The target was a DUF2795 domain-containing protein from Cupriavidus. Its binding site lay across helices and their adjoining loops, where a small hydrophobic patch sat beside polar and charged side chains. The binder was a nanobody (VHH).

Target sequence: MTTRTKQDHGTRSQAGEQGGKSGGGEDTGMPNPIELQRALKGVDYPASRDQLLDKAREAGADASITEALEGIPDREYEDPAQVSEAVAHKR

Starting nanobody: QVQLQESGGGLVQPGGSLRLSCIASGRTFSIYIMGWFRQVPGKERTFVSGILWRIGVLYYVNSVKGRFTISRDRAKNTVYLQMNSLKPEDTAVYYCAAVLPYDYDLYWGQGTQVTVSS

Predicted structure:
């Protein structure tokens, strides 16, 4: 929850939507920052949320990635790191 | 333009620990994400843990939370994965990965085998 900031052991389980997948040897479908950025390759920064979504859909990104992008603030993102941070925080 | 060299894999008993390292060389000033994936034969490579290089935000899949710890040494361009309480299902080839801004390709290390045998 929001009052838990800075007290976790450096883990950020609040990347929204996914609280963690069942562990059974298949850790797929979760938006990790590397797979997110692969779906966004070719984006011209700064980029709006809609431009990010358009690029992800063009790349055939998994629904978890597009859902994460739909949940980030509707603003301009100056670089790929800001996008990944926004997905992680959803704030 | 970035080369990644992994080390630290090996054979370990269930409950044991291993520490993986990945040293980046080349155009390392541009790296903005580093992380770890793993692959079991016959399955897709899956995300394990990652770090946003500049701002230090950490990511873990739920199955490794509390057992694995990612960390970085920015001065040495090195990312680490401390793996504790290892289970047979953690057996896989572990790959270090890096992302540079505006680059369409991911950079991968060669992979290092981790085998947890009962």
């Amino acid at each position: 929850m929001t009052t838990r900031t800075k007290q976790d052991h450096g883990t950020r389980s609040q990347a929204g939507e996914q609280g963690g997948k069942s562990g059974g040897g298949e850790d797929t479908g979760m938006p990790n920052p590397i797979e997110l950025q692969r779906a966004l390759k070719g984006v011209d920064y700064p980029a709006s949320r809609d431009q990010l979504l358009d690029k992800a859909r063009e790349a055939g990104a998994d629904a978890s990635i597009t859902e994460a992008l739909e949940g980030i603030p509707d603003r301009e993102y100056e670089d790929p790191a800001q996008v990944s941070e926004a997905v992680a925080h959803k704030r | 333009q970035v080369q990644l060299q992994e080390s630290g894999g090996g054979l370990v008993q269930p409950g044991g620990s291993l520490r993986l390292s990945c040293i980046a060389s080349g155009r390392t000033f541009s790296i903005y994400i580093m992380g770890w994936f793993r692959q079991v034969p016959g399955k897709e490579r899956t995300f394990v843990s990652g770090i946003l290089w500049r701002i230090g935000v950490l990511y873990y899949v739920n199955s490794v939370k509390g057992r694995f710890t990612i960390s970085r040494d920015r001065a040495k361009n090195t990312v680490y994965l401390q793996m504790n309480s290892l289970k047979p299902e953690d057996t896989a080839v572990y790959y270090c990965a890096a992302v540079l801004p505006y680059d369409y390709d991911l950079y991968w290390g060669q992979g290092t085998q981790v085998t947890v045998s009962s």

All structures and binding effects described here were computed, not measured in a laboratory. Residues are numbered sequentially along each chain, not by an antibody scheme.

In the starting model, the binder's I33, F37, V99 and L106 gathered around target I34, while its I33, F47 and Y59 met target P33. Binder Y32, in CDR1, hydrogen-bonded to target Q37, and CDR2 lay along the target helix bearing S84, E85 and A88. Each mutant was compared with the baseline, meaning the best design up to that point.

L52T, in CDR2, was predicted to impair binding. The leucine had rested against target S84, whereas the threonine mutant could not be placed reliably on the target. A shorter, more polar side chain may have covered the helix less well.

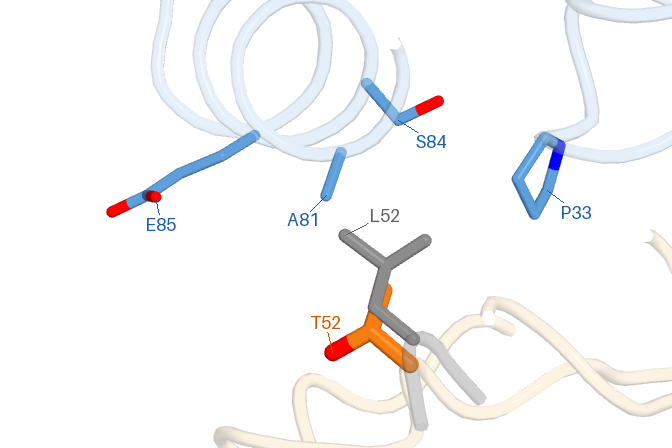
L52T laid onto the earlier pose near target P33, A81, S84 and E85, with the old side chain gray, the new one orange and target residues blue. Throughout, dashed lines are the polar contacts of just the one model drawn; the text follows the consensus of the predictions, so the two can differ.

Y59W, also in CDR2, left predicted binding about the same. Tryptophan kept the tyrosine's contacts with target P33 and A88, but hydrogen-bonded to the target backbone at P31 instead of S84. The binder shifted, bringing its Y102 against target P80. One aromatic side chain apparently stood in for the other, and the mutation was not kept.

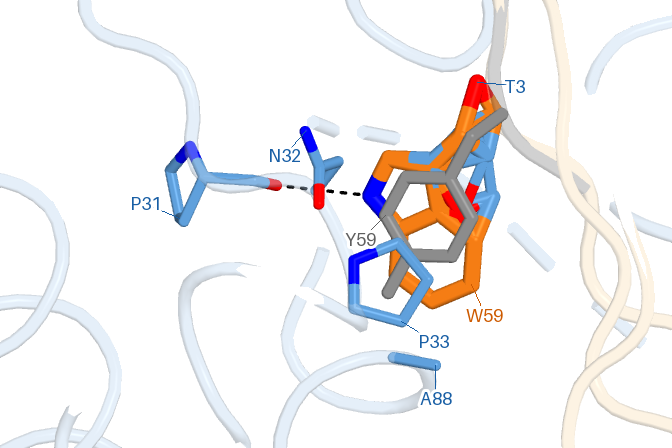
Y59W near target P31, N32, P33 and A88, with the old binder laid onto the new pose.

Next door, L58W made no appreciable difference to the modelled interaction. The leucine had no consistent partner, and tryptophan only grazed target G20. As the pose moved, binder Y102 reached target P80, and binder Y104 gained contact with target Q37 and a hydrogen bond to the G42 backbone. Binder I33 lost target I34, however, perhaps offsetting those gains.

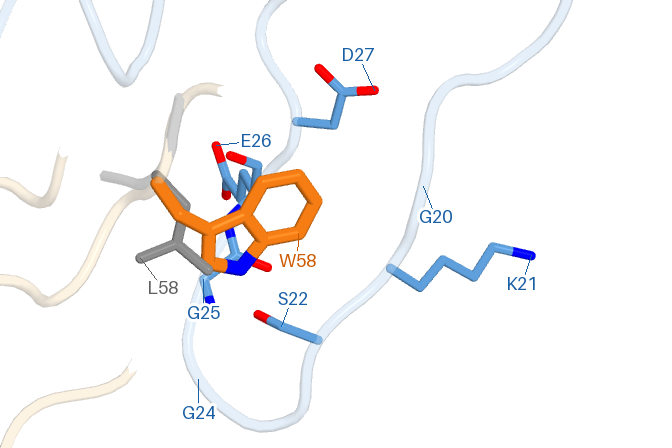
L58W with target G20, K21, S22 and G24 to D27, shown in the new pose.

With Y59M, the modelled interface deteriorated. Tyrosine had touched target P33 and A88 and hydrogen-bonded to the S84 backbone, but the mutant had no dependable binding mode. Flexible methionine offers neither a ring nor a hydroxyl, though this result could not show whether either loss mattered.

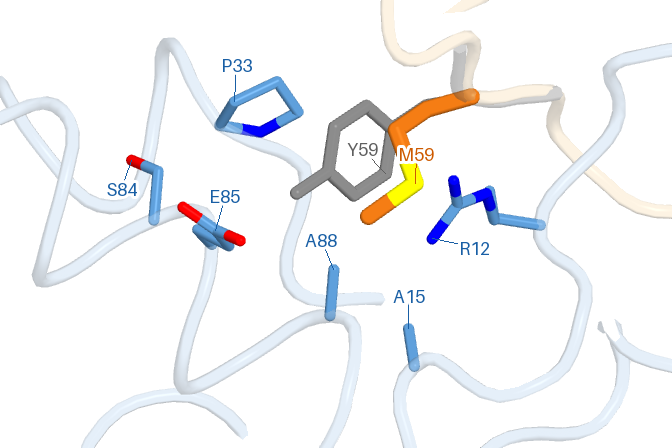
Y59M laid onto the earlier pose near target P33, S84, E85 and A88.

L58P was predicted to improve binding, and this mutant became the baseline. Neither leucine nor proline held a steady contact with the target, so direct contacts did not explain the gain. Proline restricts the backbone and may have shaped CDR2 favorably, which would fit the accompanying shift in pose.

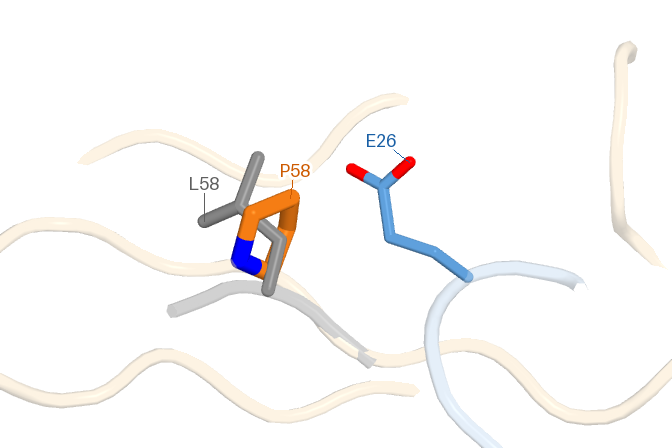
L58P near target E26, with the old binder laid onto the new pose.

On this new background, Y102T in CDR3 was expected to give a weaker binder. The tyrosine had lain against target D79, while threonine found no lasting partner and the binder moved. The smaller side chain probably lacked the reach to meet that target loop.

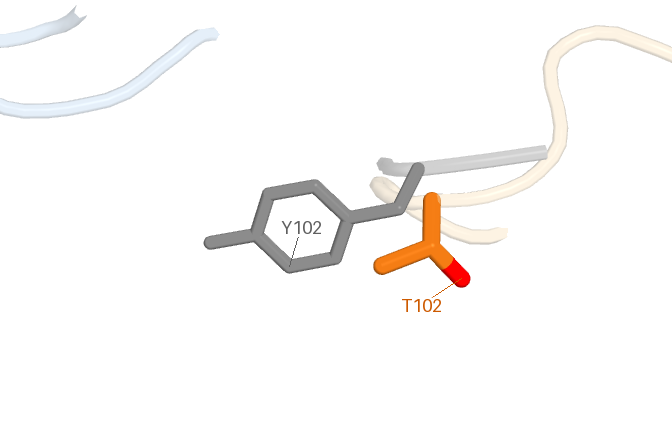
Y102T in the new pose, with no target residue close enough to be drawn.

The modelled interaction got weaker with P101W, at the adjacent CDR3 position. Proline had sat against target P80, and in the altered pose tryptophan met target D79 instead. A compact contact between nonpolar rings plausibly suited this spot better than a bulky indole beside a carboxylate.

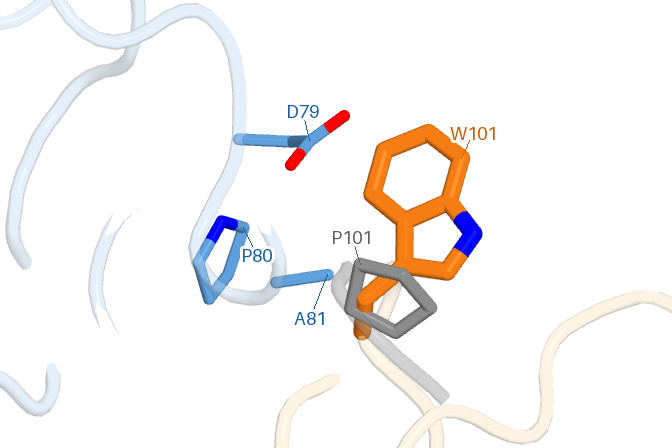
P101W beside target D79, P80 and A81.

Back in CDR2, L52M was predicted to impair binding. In this baseline the leucine touched both target P33 and S84, but with methionine the binder's placement became uncertain. Since methionine is also hydrophobic, and threonine had fared poorly too, leucine's particular size and branching seemed to matter.

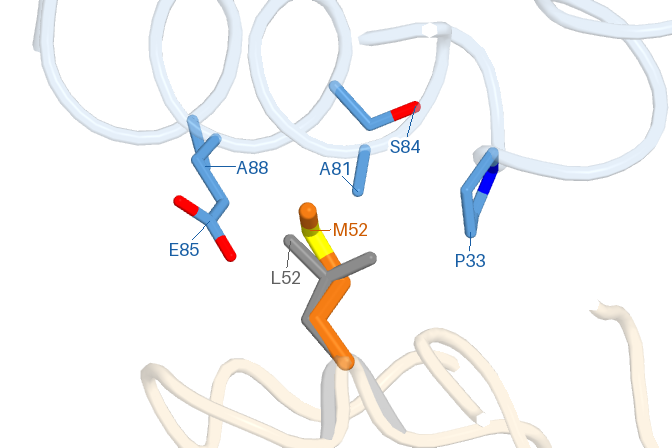
L52M laid onto the earlier pose near target P33, A81, S84, E85 and A88.

The CDR2 mutant I55F was expected to be a weaker binder. Isoleucine had nestled against target E85 and H89, and no reliable arrangement emerged with phenylalanine. The larger, rigid ring may have been hard to accommodate at the end of the target helix.

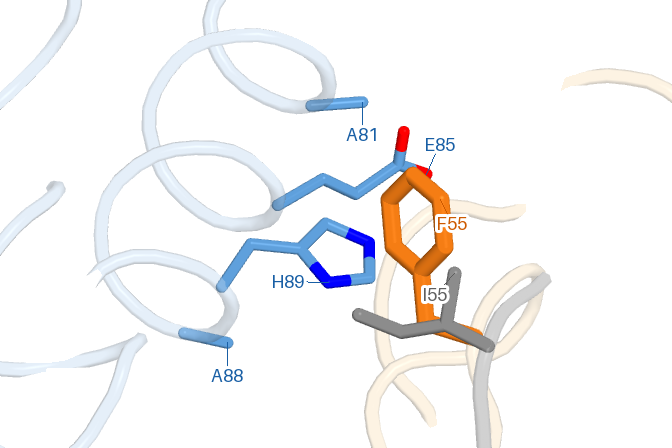
I55F laid onto the earlier pose near target A81, E85, A88 and H89.

Y59T left the modelled interaction essentially unchanged and was not retained. Tyrosine had contacted target N32 and P33. Threonine kept only P33, while a shift brought binder L52 against target M30, possibly in compensation. An aromatic ring therefore did not appear essential at position 59.

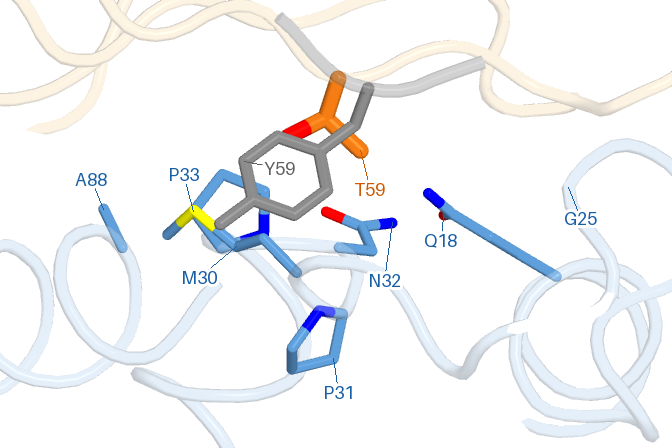
Y59T with target M30, P31, N32, P33 and A88.

V57M, in CDR2, made the modelled interface deteriorate. Both valine and methionine leaned on target A88, so the contacts alone did not account for the result. The pose did move, and the longer side chain may have nudged the loop out of a better position.

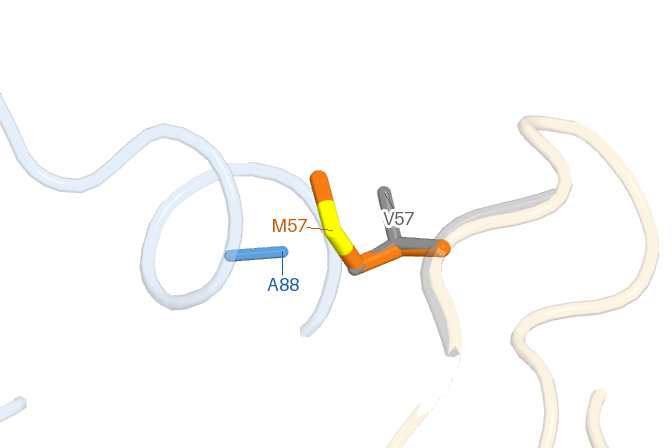
V57M beside target A88, with the old binder laid onto the new pose.

P58A had little effect on predicted binding, so proline stayed. The proline had no regular partner, and alanine merely brushed target R91 in a shifted pose. This qualified the earlier backbone argument: with alanine about as good as proline, and tryptophan no better than leucine, small size may have mattered more than rigidity.

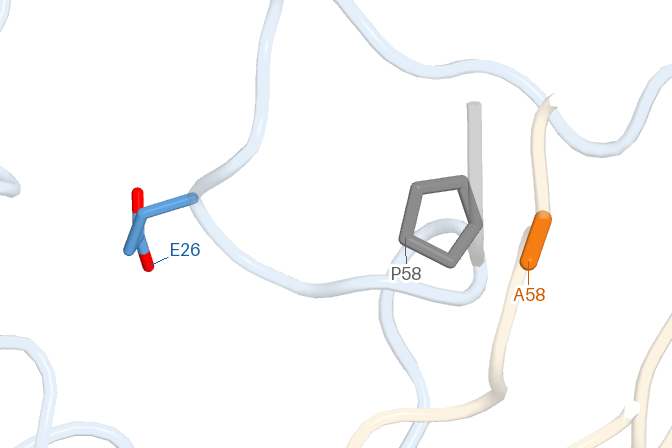
P58A near target E26.

I55K was predicted to impair binding. Isoleucine's contacts with target E85 and H89 gave way to a complex that could not be modelled with confidence. Lysine can in principle pair with glutamate, but a nearby opposite charge does not guarantee a gain. Together with I55F, this suggested a preference for a compact aliphatic side chain.

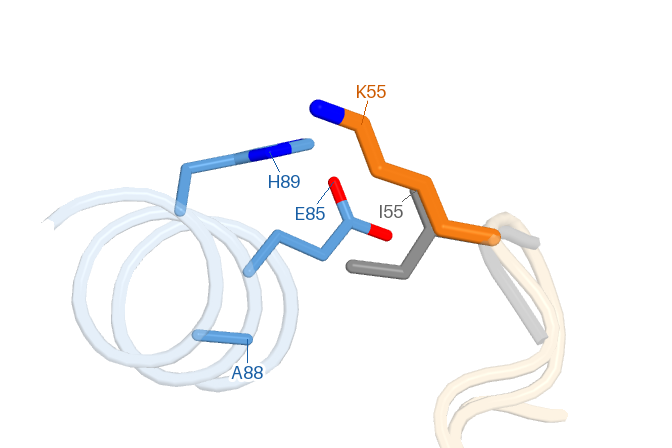
I55K laid onto the earlier pose near target E85, A88 and H89.

In CDR3, D103T made the modelled interaction weaker. Aspartate had only skimmed target Q37, yet the threonine mutant had no well-defined position on the target. So faint a contact did not explain the loss; the aspartate's charge or its influence on loop shape may have contributed.

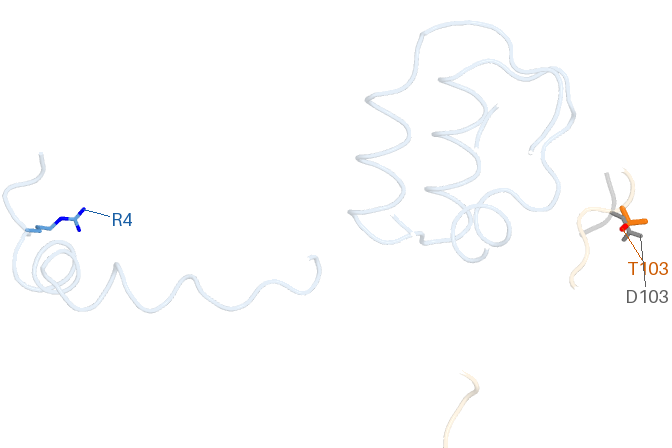
D103T near target R4.

Further along CDR3, L106A was predicted to leave binding much as it was, and it was not adopted. In this baseline the leucine made only a glancing contact with target H9. Alanine had no steady contact in the shifted pose, but there had apparently been little to lose.

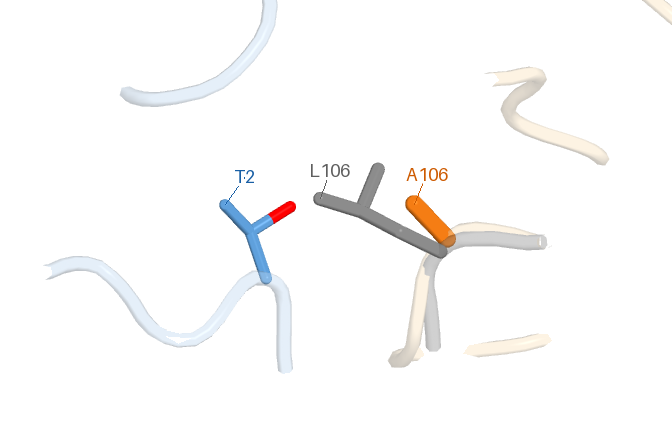
L106A near target T2, shown in the new pose.

With V99L, in CDR3, the modelled interface improved, and the mutation joined L58P in the baseline. Valine had scarcely reached target Q37, whereas leucine settled against it as the binder shifted. The extra carbon probably let the side chain close a gap while remaining nonpolar.

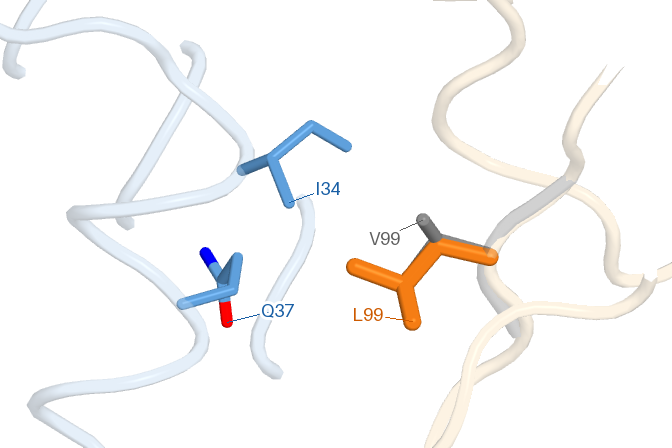
V99L beside target I34 and Q37, with the old binder laid onto the new pose.

The Y59Q mutant was expected to be a weaker binder. Glutamine preserved the tyrosine's contacts with target M30 and P33 and, in a changed pose, even added a hydrogen bond to the M30 backbone, so the contacts offered no clear cause. Methionine had also fared worse here, while tryptophan and threonine were tolerated, hinting that long, flexible side chains suited the position poorly.

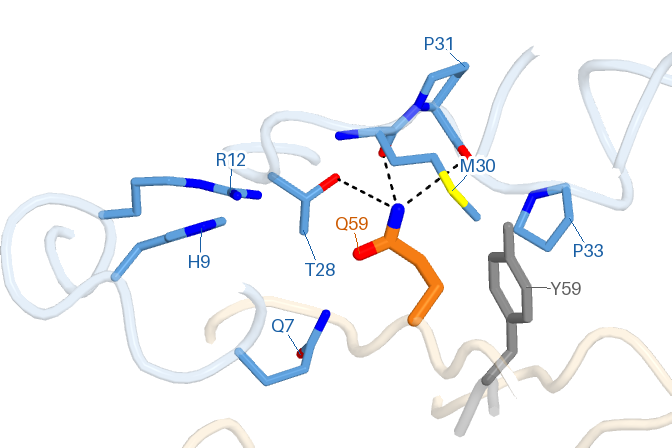
Y59Q with target T28, M30, P31 and P33.

I33F, in CDR1, made the modelled interaction stronger and was carried into the baseline. Like isoleucine, phenylalanine lay against target P33 and I34, but its broad ring probably covered this hydrophobic patch more fully. The pose adjusted so that binder L99 also reached both residues, while target N32 lost contact with binder F47 and gained it with binder Y59. Some of the benefit may thus have come from the neighbors.

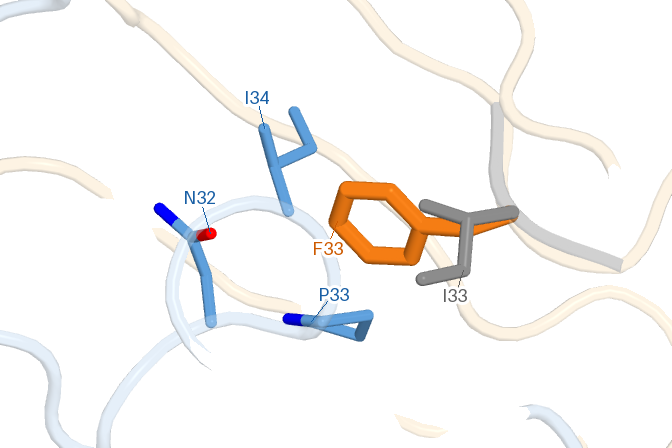
I33F beside target N32, P33 and I34, with the old binder laid onto the new pose.

V57A left predicted binding about level, and valine was retained. Alanine reduced the valine's contact with target A88 to a light touch. Meanwhile the binder moved, its P58 backbone hydrogen-bonding to target R91 and its K65 forming a salt bridge with target D27. These polar contacts may have made up for the lost packing.

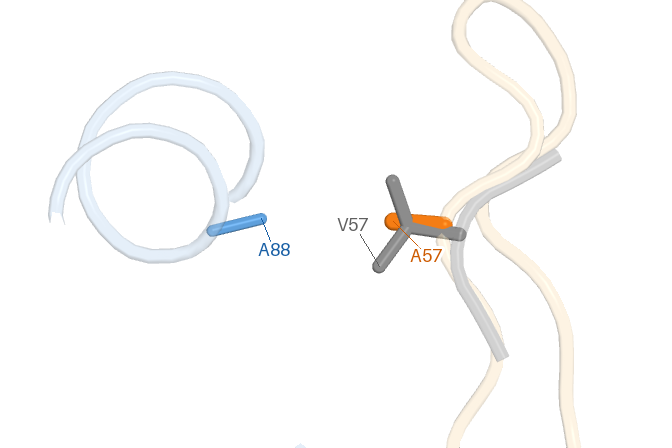
V57A beside target A88.

The best design overall was I33F+L58P+V99L, which had a confidently modelled interface and was predicted to bind far better than the starting nanobody.

Final sequence: QVQLQESGGGLVQPGGSLRLSCIASGRTFSIYFMGWFRQVPGKERTFVSGILWRIGVPYYVNSVKGRFTISRDRAKNTVYLQMNSLKPEDTAVYYCAALLPYDYDLYWGQGTQVTVSS

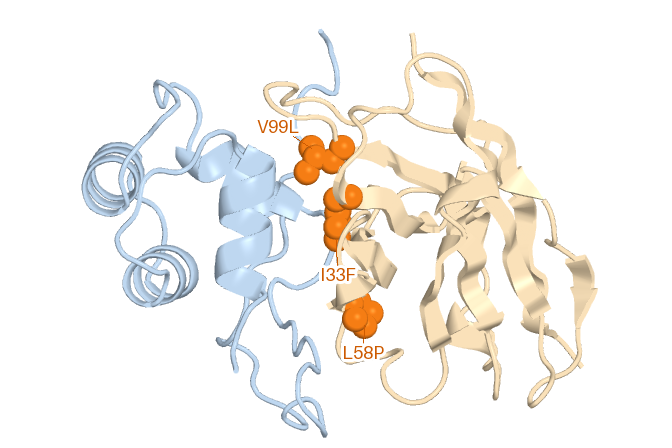
The whole final complex, with the target pale blue, the binder pale orange and the side chains that differ from the start as orange spheres.

Taken together, the predictions favored generous hydrophobic cover over target P33 and I34. In the final model, the binder's aromatic F33 and aliphatic L99 met both, supported by its L52 and Y59 at P33 and its F37 and L106 at I34. Beside this patch, target Q37 touched binder L99 and Y104 and formed hydrogen bonds with binder Y32 and the backbone of L100 and D103. Salt bridges joined binder R54 to target E85 and binder D105 to target R4, while binder E44 sat near the like-charged target D8, although no mutation tested these pairs.

Around that core, the predictions favored a close fit over added bulk. In CDR2, this meant leucine at 52, isoleucine at 55, valine or alanine at 57, a small residue at 58, and tyrosine, tryptophan or threonine at 59. In CDR3, it meant keeping P101 and Y102 against target P80, with aspartate at 103. The changes to avoid, by these predictions, were methionine at 52, 57 or 59, glutamine at 59, a large ring at 55 or 101, lysine at 55, and threonine at 52, 102 or 103.